Client: The target is hypoxanthine-guanine phosphoribosyltransferase from Pseudomonadota, possibly one domain of it, and the binder is an antibody Fv.
Target sequence: MISLEEYRQVRKAADLLYPAPVVEQAISRLAAEITGQLAGSYPLVLTVLNGGIIFAGKLLSQLDFALEIDSIQATRYRGNTEGGEVVWLKTPEIELRDRTVLLLDDILDEGITLAHIVEFCEREGARQVKTATLIEKKIGRDKPVTADFVGLETDNRYLFGYGLDYKNALRNAPGIYACKE
Starting heavy and light chains: VH: EVQLQESGPSLVKPSQTLSLTCSVTGDSNAFKFASWIRKFPGNKLEYMGYISKSGSTYYHPSLKSRISITRDTSKNQHYLQLSSVTTEDTATYYCANGSFVYWGEGTLVTVSA VL: DIVLTQSPATLSVTPGDSVSLSCRASQSINKMLHWYQQKSHESPRLLIKYANRRLSGIPSRFSGSGSGTDFTLSINSVETEDFGMYFCQQVDMPPETFGGGTKLEIK

Predicted structure:
């Protein structure tokens, strides 16, 4: 848990990359794109916790078609030197077999955890798995997963806001911010 | 309805390669992820490995130097190869889908000189 | 490797009795545990996934509970068709290891 003083210093010093109106407009664009591709498929939409909460909340109310909502939560195993393992904190309660699954996450960074979540859905028998991320970070190398729907792109900086966190803080910042370099 | 069936030799000599086939019928999506499991005499189950939808494989570390899991999507078949077998590889071999809801009937393979 | 310890090794009961089978993991696996039944000359049958989710078609007398390291399969009012082996399996991380089994047999 960071102190209130650290919270305020990080917030004050950060660069605003995308103000809230720009982020909201990107989410509305994503809603139209997702509706165009998935409205007829009765998807199960899984929010990746906790980062995806704000994005999902703003996106889902704009998906005016038949769908179901659940969530999934995985975190990187701390003892892993290669980054290949995850710990499952929550698995979906709604059955994935034969479903079109849409994963919602705040950011596609390195993509390691998201790739494990995609594989989980495939193991459970999902017919197809689509991914939507509010942000994709340009990191200059290949990722083990691609996002099917991307809201905004950023350079490789430490980000917070709209679900993206600084040490579990600042997820609620009203915009996409980058920590001071 | 998904059905899985193992086939292959019931007797294999030490140092040979054990080759088994898992044939999948019913649901083509269930074909896309497969696991192999074996049960030793004495009721001990061992997870051997899997092949994912993308074709990625995982193998149990104790078997990694000897095992290969492959598939032929045109035939809806998965294959297990286990090289350099010994009598300790005598077991009933099962294939299962990724969620372990569907299992084959199992095939007993005896490794004996 | 995550080790699963099942107890007791054998449980002798009369039809109508209620029983609990234990599975203990060597480290936390949250709820990532499956329960199987295997009768003689049959393949394993998945009963419960993710600690407490009973599969469609499994009788309601079967239930699972637990999280972390300690898990229980309960059978309320055992029927004659329930006798056989019961296995737990962790599905948290590869290798997805199995417990040694509990034999449920008629007294």
């Amino acid at each position: 848990m960071i102190s209130l003083e650290e919270y305020r210093q990080v917030r004050k010093a950060a660069d605003l990359l995308y103000p809230a109106p720009v982020v909201e407009q990107a989410i509305s664009r994503l809603a139209a794109e997702i509706t165009g591709q998935l409205a007829g498929s009765y998807p199960l939409v899984l929010t990746v916790l906790n980062g995806g909460i704000i994005f999902a909340g703003k996106l889902l109310s704009q998906l005016d078609f038949a769908l179901e909502i659940d969530s999934i939560q995985a975190t990187r195993y701390r003892g892993n030197t290669e980054g290949g393992e995850v710990v499952w904190l929550k698995t979906p309660e709604i059955e994935l077999r034969d479903r079109t699954v849409l994963l919602l996450d705040d950011i596609l960074d390195e993509g390691i955890t998201l790739a494990h979540i995609v594989e989980f859905c495939e193991r459970e028998g999902a017919r197809q798995v689509k991914t939507a991320t509010l942000i994709e970070k340009k990191i200059g190398r290949d990722k083990p997963v691609t996002a099917d729907f991307v809201g905004l792109e950023t350079d490789n900086r430490y980000l917070f806001g709209y679900g993206l966190d600084y040490k579990n803080a600042l997820r609620n910042a009203p915009g996409i911010y980058a920590c001071k370099e | 309805e998904v059905q899985l069936q193992e086939s292959g030799p019931s007797l294999v000599k030490p140092s040979q390669t054990l080759s088994l086939t898992c044939s999948v019928t019913g649901d083509s999506n269930a074909f896309k992820f497969a696991s192999w499991i074996r049960k030793f005499p004495g009721n001990k189950l061992e997870y051997m490995g899997y092949i994912s939808k993308s074709g990625s494989t995982y193998y149990h570390p104790s078997l990694k130097s000897r095992i290969s899991i492959t598939r032929d999507t045109s035939k809806n078949q998965h294959y297990l190869q286990l090289s350099s077998v010994t009598t300790e590889d005598t077991a009933t071999y099962y294939c299962a889908n990724g969620s372990f809801v569907y299992w084959g009937e199992g095939t007993l393979v005896t490794v004996s000189a | 490797d995550i080790v699963l310890t099942q107890s007791p090794a054998t449980l002798s009961v009369t039809p109508g009795d209620s029983v609990s089978l234990s599975c203990r993991a060597s480290q936390s696996i949250n709820k990532m545990l499956h329960w199987y039944q295997q009768k003689s000359h049959e393949s394993p049958r998945l009963l419960i996934k993710y600690a407490n989710r009973r599969l469609s078609g499994i009788p309601s007398r079967f239930s699972g509970s637990g999280s972390g390291t300690d898990f229980t399969l309960s059978i309320n009012s055992v029927e004659t068709e329930d006798f056989g082996m019961y296995f737990c399996q962790q599905v948290d991380m590869p290798p997805e290891t199995f417990g040694g089994g509990t034999k449920l047999e008629i007294k």
Structures and binding outcomes alike are computed from a model's interface score; none is measured. Residues are numbered sequentially along each chain. The starting design is the first incumbent. Tell me if heavy-chain D27K + heavy-chain F33L + light-chain Y50R compromises binding.

Consultant: Yes, predicted binding is badly compromised, and the incumbent stays. In the incumbent, heavy-chain D27 (CDR-H1) sits near target D98, a like-charge clash. Heavy-chain F33 (CDR-H1) lies against target E119 and R123, while light-chain Y50 (CDR-L2) covers F120 and E124 and hydrogen-bonds to E124. The model can't place the variant reliably, so its new contacts are unreadable. Losing two aromatic rings at once may matter more than easing the clash at D27, but the mutations aren't separated.

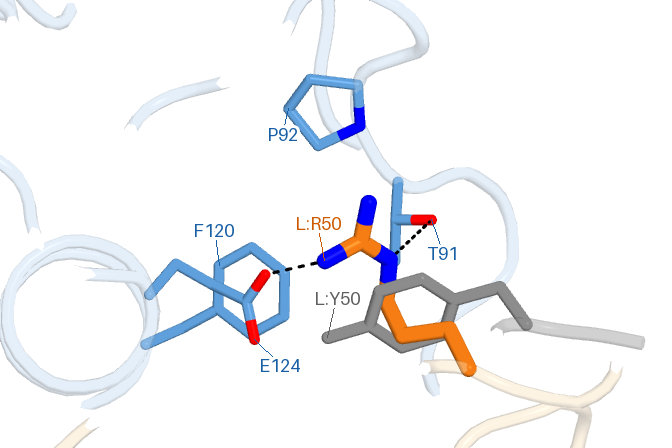
Light-chain Y50R beside target T91, P92, F120 and E124, with the old side chain in gray, the new one in orange and the target's residues in blue. Only one of the repeated predictions is pictured each time, with dashes for its possible hydrogen bonds; the discussion ignores those that don't recur across predictions.

Client: Categorise heavy-chain F33Y + light-chain N30H: affinity-enhancing, affinity-reducing, or affinity-neutral.

Consultant: Strongly affinity-reducing, by prediction; neither mutation is kept. F33 contacts target E119 and R123, and light-chain N30 (CDR-L1) hydrogen-bonds to the backbone of target W88. Again the model settles on no trustworthy placement. Tyrosine keeps the ring, so the added polar hydroxyl may be what suits this spot poorly, though N30H could equally be to blame.

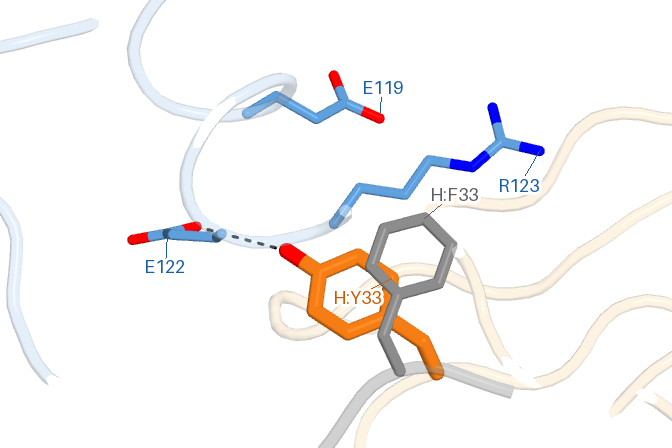
Heavy-chain F33Y beside target E119, E122 and R123.

Client: True or false: the heavy-chain Y50L + light-chain Y50W variant binds the target less tightly than the incumbent does.

Consultant: True, it is predicted to bind less tightly, and the incumbent stays. Heavy-chain Y50 (CDR-H2) hydrogen-bonds to target E119; leucine there only grazes R123. Light-chain W50 still covers F120 and E124 and reaches T91, but the hydrogen bond to E124 is gone. Elsewhere heavy-chain K53 gains a salt bridge with E122, F33 also meets E122, and heavy-chain N29 loses its hydrogen bond to the backbone of G125. Both mutations replace a tyrosine with a side chain less able to satisfy a glutamate, which may outweigh the gains.

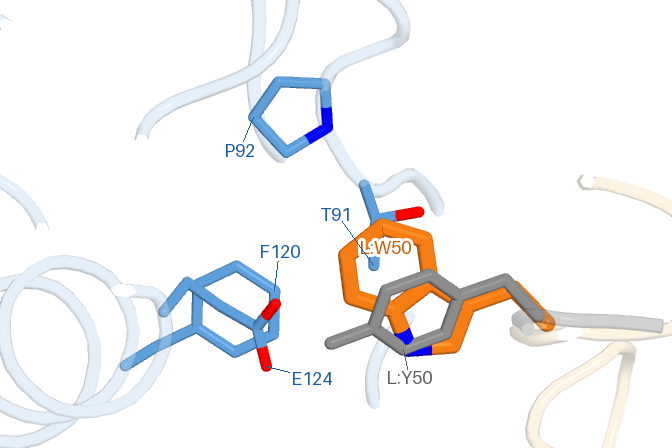
Light-chain Y50W beside target T91, P92, F120 and E124.

Client: In which direction does heavy-chain G98L + light-chain M93T push binding?

Consultant: Downward, and a long way, in the prediction; both mutations are dropped. Heavy-chain G98 (CDR-H3) makes a hydrogen bond to target R123 through its own backbone. Light-chain M93 (CDR-L3) has only a marginal contact with E85. The variant gets no dependable placement. Leucine's bulk may crowd a spot where glycine has no side chain at all, but M93T changes alongside it.

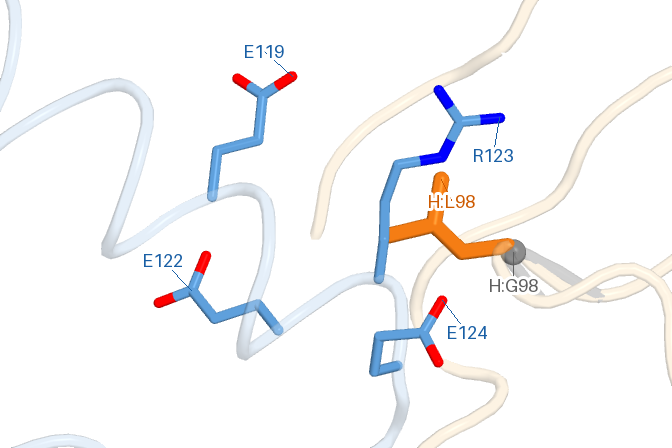
Heavy-chain G98L, laid onto the earlier design's pose, near target E119, E122, R123 and E124.

Client: Tell me if heavy-chain S99Y + light-chain E96D compromises binding.

Consultant: Yes, severely, according to the model, so the incumbent is unchanged. Heavy-chain S99 (CDR-H3) pairs backbone to backbone with target R123 and rests against E124. Light-chain E96 (CDR-L3) forms a salt bridge with the same R123. Neither contact can be traced in the variant, whose placement is unreliable. Tyrosine is much larger than serine, and aspartate, though still acidic, is shorter than glutamate; either change could disturb the grip on R123.

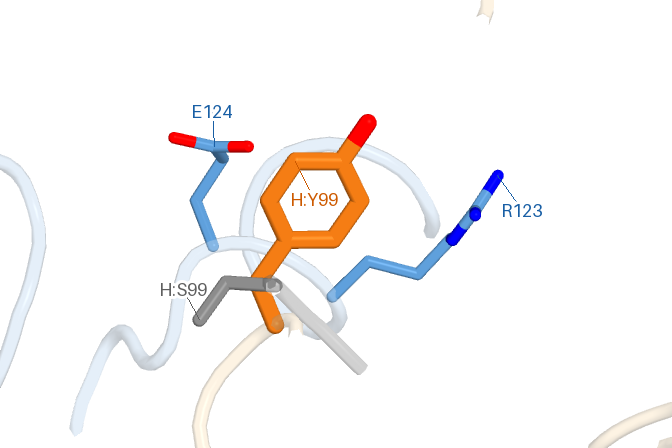
Heavy-chain S99Y near target R123 and E124.

Client: Categorise heavy-chain G98S + heavy-chain S99T: affinity-enhancing, affinity-reducing, or affinity-neutral.

Consultant: Affinity-reducing, with a large predicted drop; neither is carried forward. These neighbours in CDR-H3 both use their backbones to hold target R123, and S99 also touches E124. The changes are small, one hydroxymethyl group and one methyl group, yet the model loses its secure placement. That suggests little room for extra bulk here, without showing which residue is the stricter.

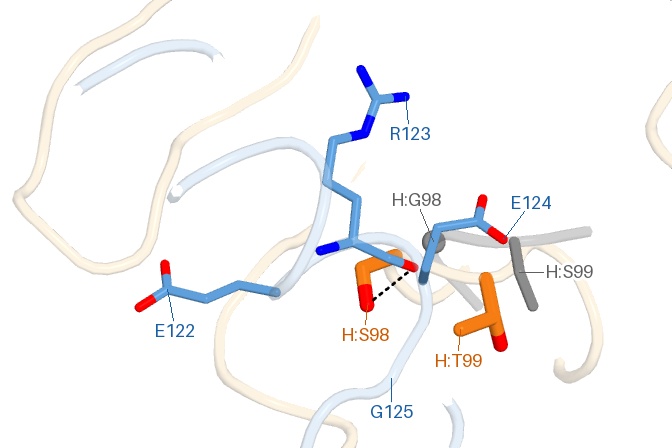
Heavy-chain G98S and S99T near target E122, R123, E124 and G125.

Client: True or false: the heavy-chain Y50K + heavy-chain G98D + light-chain D92L variant binds the target less tightly than the incumbent does.

Consultant: True; it is predicted to bind far less tightly, and the incumbent holds. Heavy-chain Y50 supplies the hydrogen bond to target E119, G98 the backbone hydrogen bond to R123, and light-chain D92 (CDR-L3) a faint contact with V86, V87 and W88. No replacement contact can be read. Lysine could in principle attract E119, and aspartate R123, so favourable charge alone evidently doesn't rescue this combination. Bulk at G98 is again a plausible culprit, not a proven one.

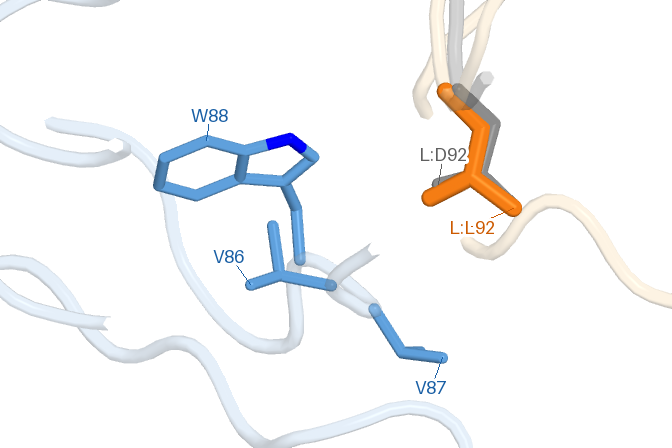
Light-chain D92L, laid onto the earlier design's pose, near target V86, V87 and W88.

Client: In which direction does heavy-chain K32R + light-chain M93L + light-chain P94Q push binding?

Consultant: Upward, by prediction, and all three mutations enter the new incumbent. Heavy-chain position 32 (CDR-H1) has no steady contact before or after. In CDR-L3, L93 now nestles against target Y77, G84 and V87, where methionine had only a slight contact with E85. Position 94, previously without a steady contact, gains a backbone-to-backbone hydrogen bond with G84. Heavy-chain Y50, P61 and Y102 also pick up contacts with R123, E82 and R97 respectively. Nonpolar leucine plausibly suits Y77 and V87, but the gain belongs to the set.

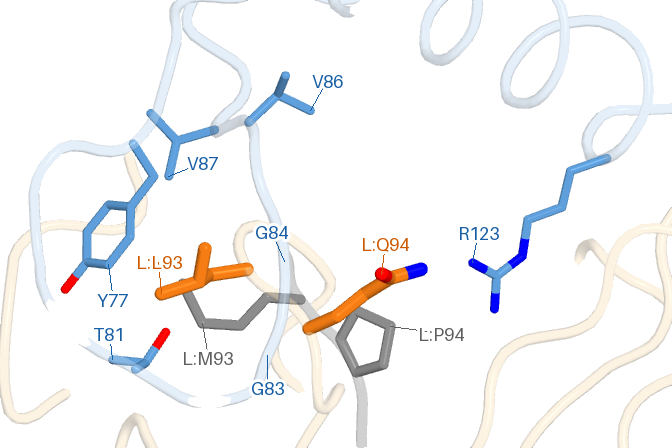
Light-chain M93L and P94Q near target Y77, T81, G83, G84, V86, V87 and R123.

Client: Tell me if heavy-chain N29F + light-chain N30F + light-chain Q94L compromises binding.

Consultant: Yes, binding is predicted to be compromised, and the incumbent keeps its place. The mutated positions themselves hardly explain it. Heavy-chain F29 (CDR-H1) still has only a light contact with target G125, light-chain F30 still lies against L89, and L94 keeps the backbone hydrogen bond with G84. The losses are elsewhere: heavy-chain Y50 comes away from R123, and Y102 gives up both its hydrogen bond and its packing with R97. Why that follows from these mutations isn't clear.

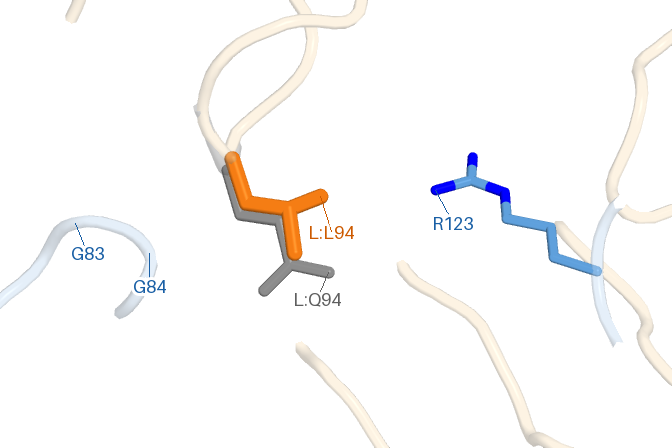
Light-chain Q94L near target G83, G84 and R123.

Client: Categorise heavy-chain G98V + light-chain Y50R: affinity-enhancing, affinity-reducing, or affinity-neutral.

Consultant: Affinity-reducing, by a wide predicted margin; both are rejected. G98 still offers its backbone hydrogen bond to target R123, and light-chain Y50 now spans T91, F120 and E124 while hydrogen-bonding to E124. The variant has no reliable placement. Arginine's charge might look attractive beside E124, but it can't replace an aromatic ring against F120. Valine also adds bulk at G98, so the blame stays shared.

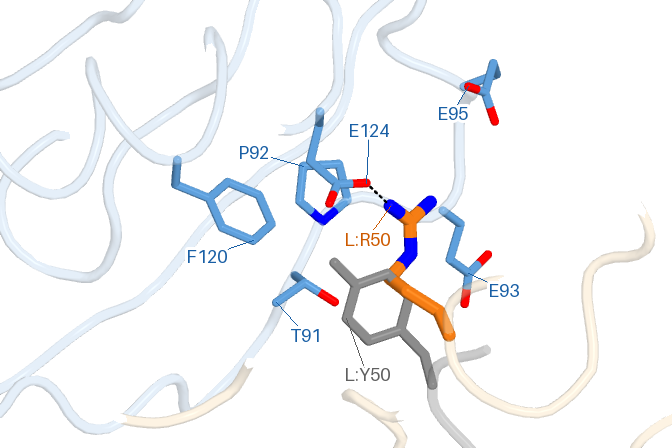
Light-chain Y50R near target T91, P92, E93, E95, F120 and E124.

Client: True or false: the heavy-chain F33Y + light-chain N30G variant binds the target less tightly than the incumbent does.

Consultant: True, and the predicted loss is large, so the incumbent stands. F33 rests on target E119 and R123, and light-chain N30 lies against L89. With the variant's placement uncertain, neither contact can be followed. The extra hydroxyl on F33Y remains a suspect, but glycine also strips the whole side chain from position 30.

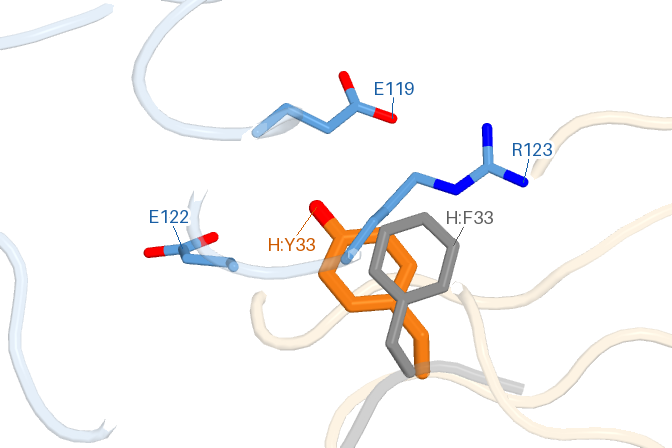
Heavy-chain F33Y near target E119, E122 and R123.

Client: In which direction does heavy-chain S35P + heavy-chain F100V + light-chain Y50R push binding?

Consultant: Steeply downward, on the model's estimate; none of the three is retained. Heavy-chain S35 (CDR-H1) and F100 (CDR-H3) make only glancing contact with target R123, whereas light-chain Y50 is well engaged with T91, F120 and E124. The variant can't be placed securely. Losing Y50's aromatic surface is the most visible cost, though proline's rigidity at position 35 could also contribute.

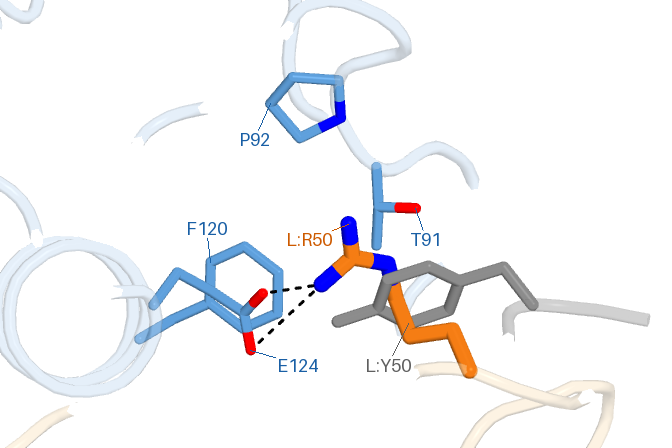
Light-chain Y50R near target T91, P92, F120 and E124.

Client: Tell me if heavy-chain N29I + heavy-chain A30L + light-chain D92Q compromises binding.

Consultant: It doesn't; it is predicted to strengthen it, and all three mutations join the incumbent. In CDR-H1, I29 rests on target R127 where asparagine only brushed G125 and A126, and L30 reaches R97 where alanine had no steady contact. In CDR-L3, Q92 keeps D92's hydrogen bond to the backbone of W88 and its contact with V87, and adds packing on W88. Some contacts disappear: heavy-chain P61 with E82, and light-chain L93 and Q94 with G84. The larger side chains in CDR-H1 probably help by covering more of the target, but no single mutation is isolated.

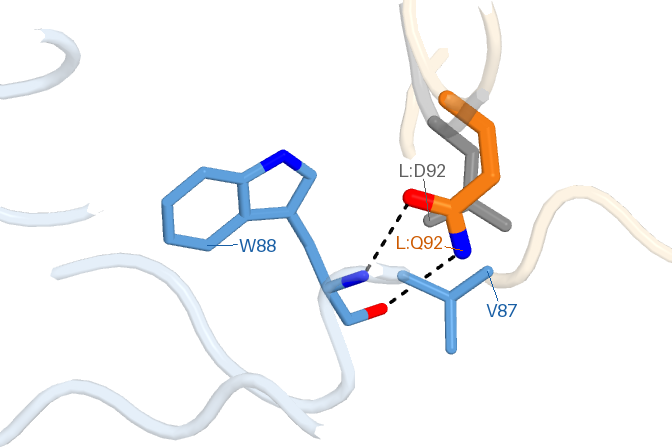
Light-chain D92Q near target V87 and W88.

Client: Categorise heavy-chain K53P + light-chain N30F + light-chain R53Q: affinity-enhancing, affinity-reducing, or affinity-neutral.

Consultant: Strongly affinity-reducing, as predicted; the incumbent is untouched. Heavy-chain K53 (CDR-H2) lies along target E122. Light-chain N30 hydrogen-bonds to the backbone of W88 and L89, and light-chain R53 (CDR-L2) hydrogen-bonds to T91 and to the backbone of T91 and P92 while covering E93. The model has no firm placement for the variant. Glutamine lacks arginine's positive charge beside acidic E93, one possible cause among three.

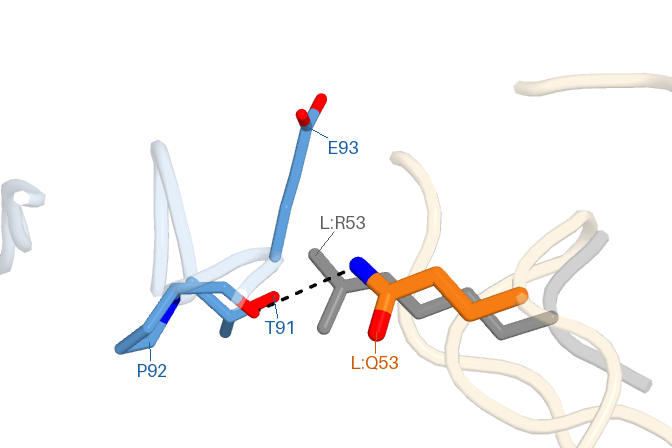
Light-chain R53Q near target T91, P92 and E93.

Client: True or false: the heavy-chain K53I + heavy-chain F100Y variant binds the target less tightly than the incumbent does.

Consultant: False; predicted binding is roughly equal, and the incumbent is retained. Heavy-chain I53 still lies against target E122, and Y100 exchanges F100's packing on R123 for a hydrogen bond to it. Heavy-chain R32 gains a salt bridge with D98 and a hydrogen bond to the backbone of G125, and light-chain Y50 regains T91. Giving up lysine's charge near E122 may offset those gains.

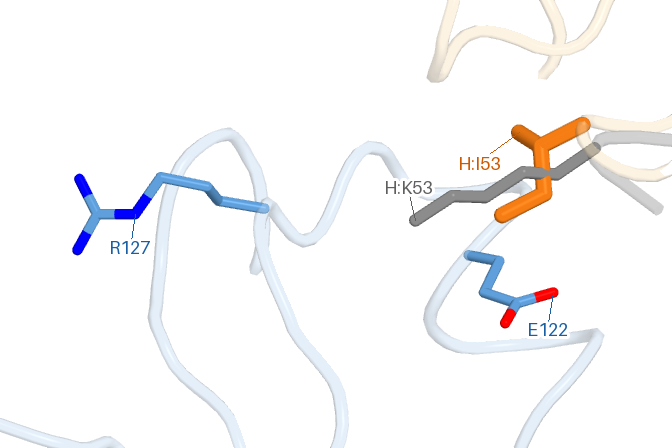
Heavy-chain K53I near target E122 and R127.

Client: In which direction does heavy-chain F100G + light-chain L55E push binding?

Consultant: Upward, in the prediction, and both mutations are adopted. Heavy-chain G100 gives up F100's contact with target R123. Light-chain E55 (CDR-L2), where leucine had no steady contact, forms a salt bridge with R97 despite lying near like-charged E95. Heavy-chain S52 now meets E119, while light-chain R53 trades its T91 hydrogen bonds for one to the backbone of E93. Light-chain K49 ends up near like-charged R97. The opposite charges of E55 and R97 offer a likely reason, but F100G is not tested apart.

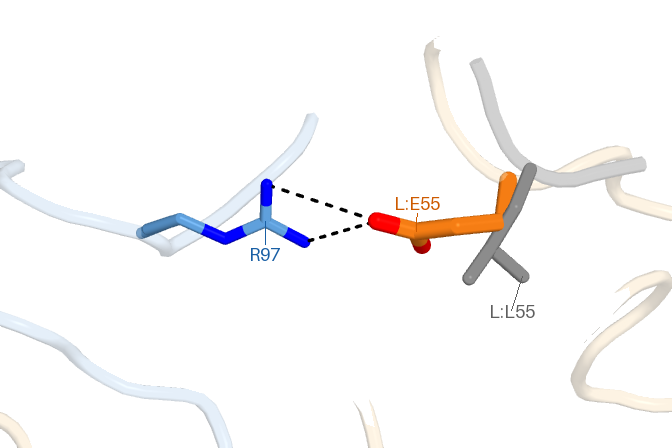
Light-chain L55E near target R97.

Client: Which variant is the overall best, and what does it carry?

Consultant: This latest one, predicted to be far better than the starting design, with a confidently modelled interface. It carries heavy-chain N29I + A30L + K32R + F100G and light-chain L55E + D92Q + M93L + P94Q.
Final heavy and light chains: VH: EVQLQESGPSLVKPSQTLSLTCSVTGDSILFRFASWIRKFPGNKLEYMGYISKSGSTYYHPSLKSRISITRDTSKNQHYLQLSSVTTEDTATYYCANGSGVYWGEGTLVTVSA VL: DIVLTQSPATLSVTPGDSVSLSCRASQSINKMLHWYQQKSHESPRLLIKYANRRESGIPSRFSGSGSGTDFTLSINSVETEDFGMYFCQQVQLQPETFGGGTKLEIK

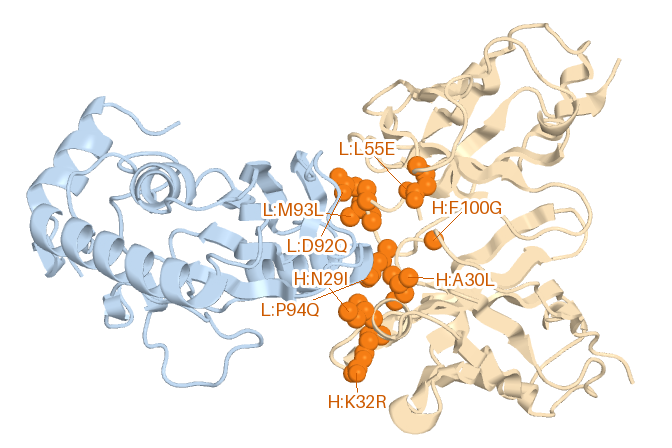
The whole final complex, with the target in pale blue, the binder in pale orange and the side chains that differ from the start as orange spheres.

Client: What does this target want from a binder?

Consultant: The predictions favor a compact heavy-chain centre around target E119 and R123. Keep phenylalanine at 33, tyrosine at 50, glycine at 98 and serine at 99: every variant altering any of them is predicted to be worse, though always alongside another mutation. Avoid added bulk at 98 and 99 above all. Position 53 is more tolerant, since isoleucine in place of lysine comes out about even in its pair. Position 29 seems to welcome isoleucine against R127, while phenylalanine there appears only in a losing set.

On the light chain, keep tyrosine at 50, which offers both an aromatic face for F120 and a hydrogen bond to E124. Arginine there accompanies a large loss each time, and tryptophan a lesser one. Asparagine at 30 also looks worth keeping, as histidine, glycine and phenylalanine all appear only in losing sets. Match charges elsewhere: basic K49 and R53 face the acidic stretch at E93, E95 and E124, while acidic E96 and E55 answer R123 and R97. In CDR-L3, glutamine at 92 and leucine at 93 suit the patch around Y77, V87 and W88. Because nearly every lesson comes from combined mutations, single changes would be the clearest way to test them.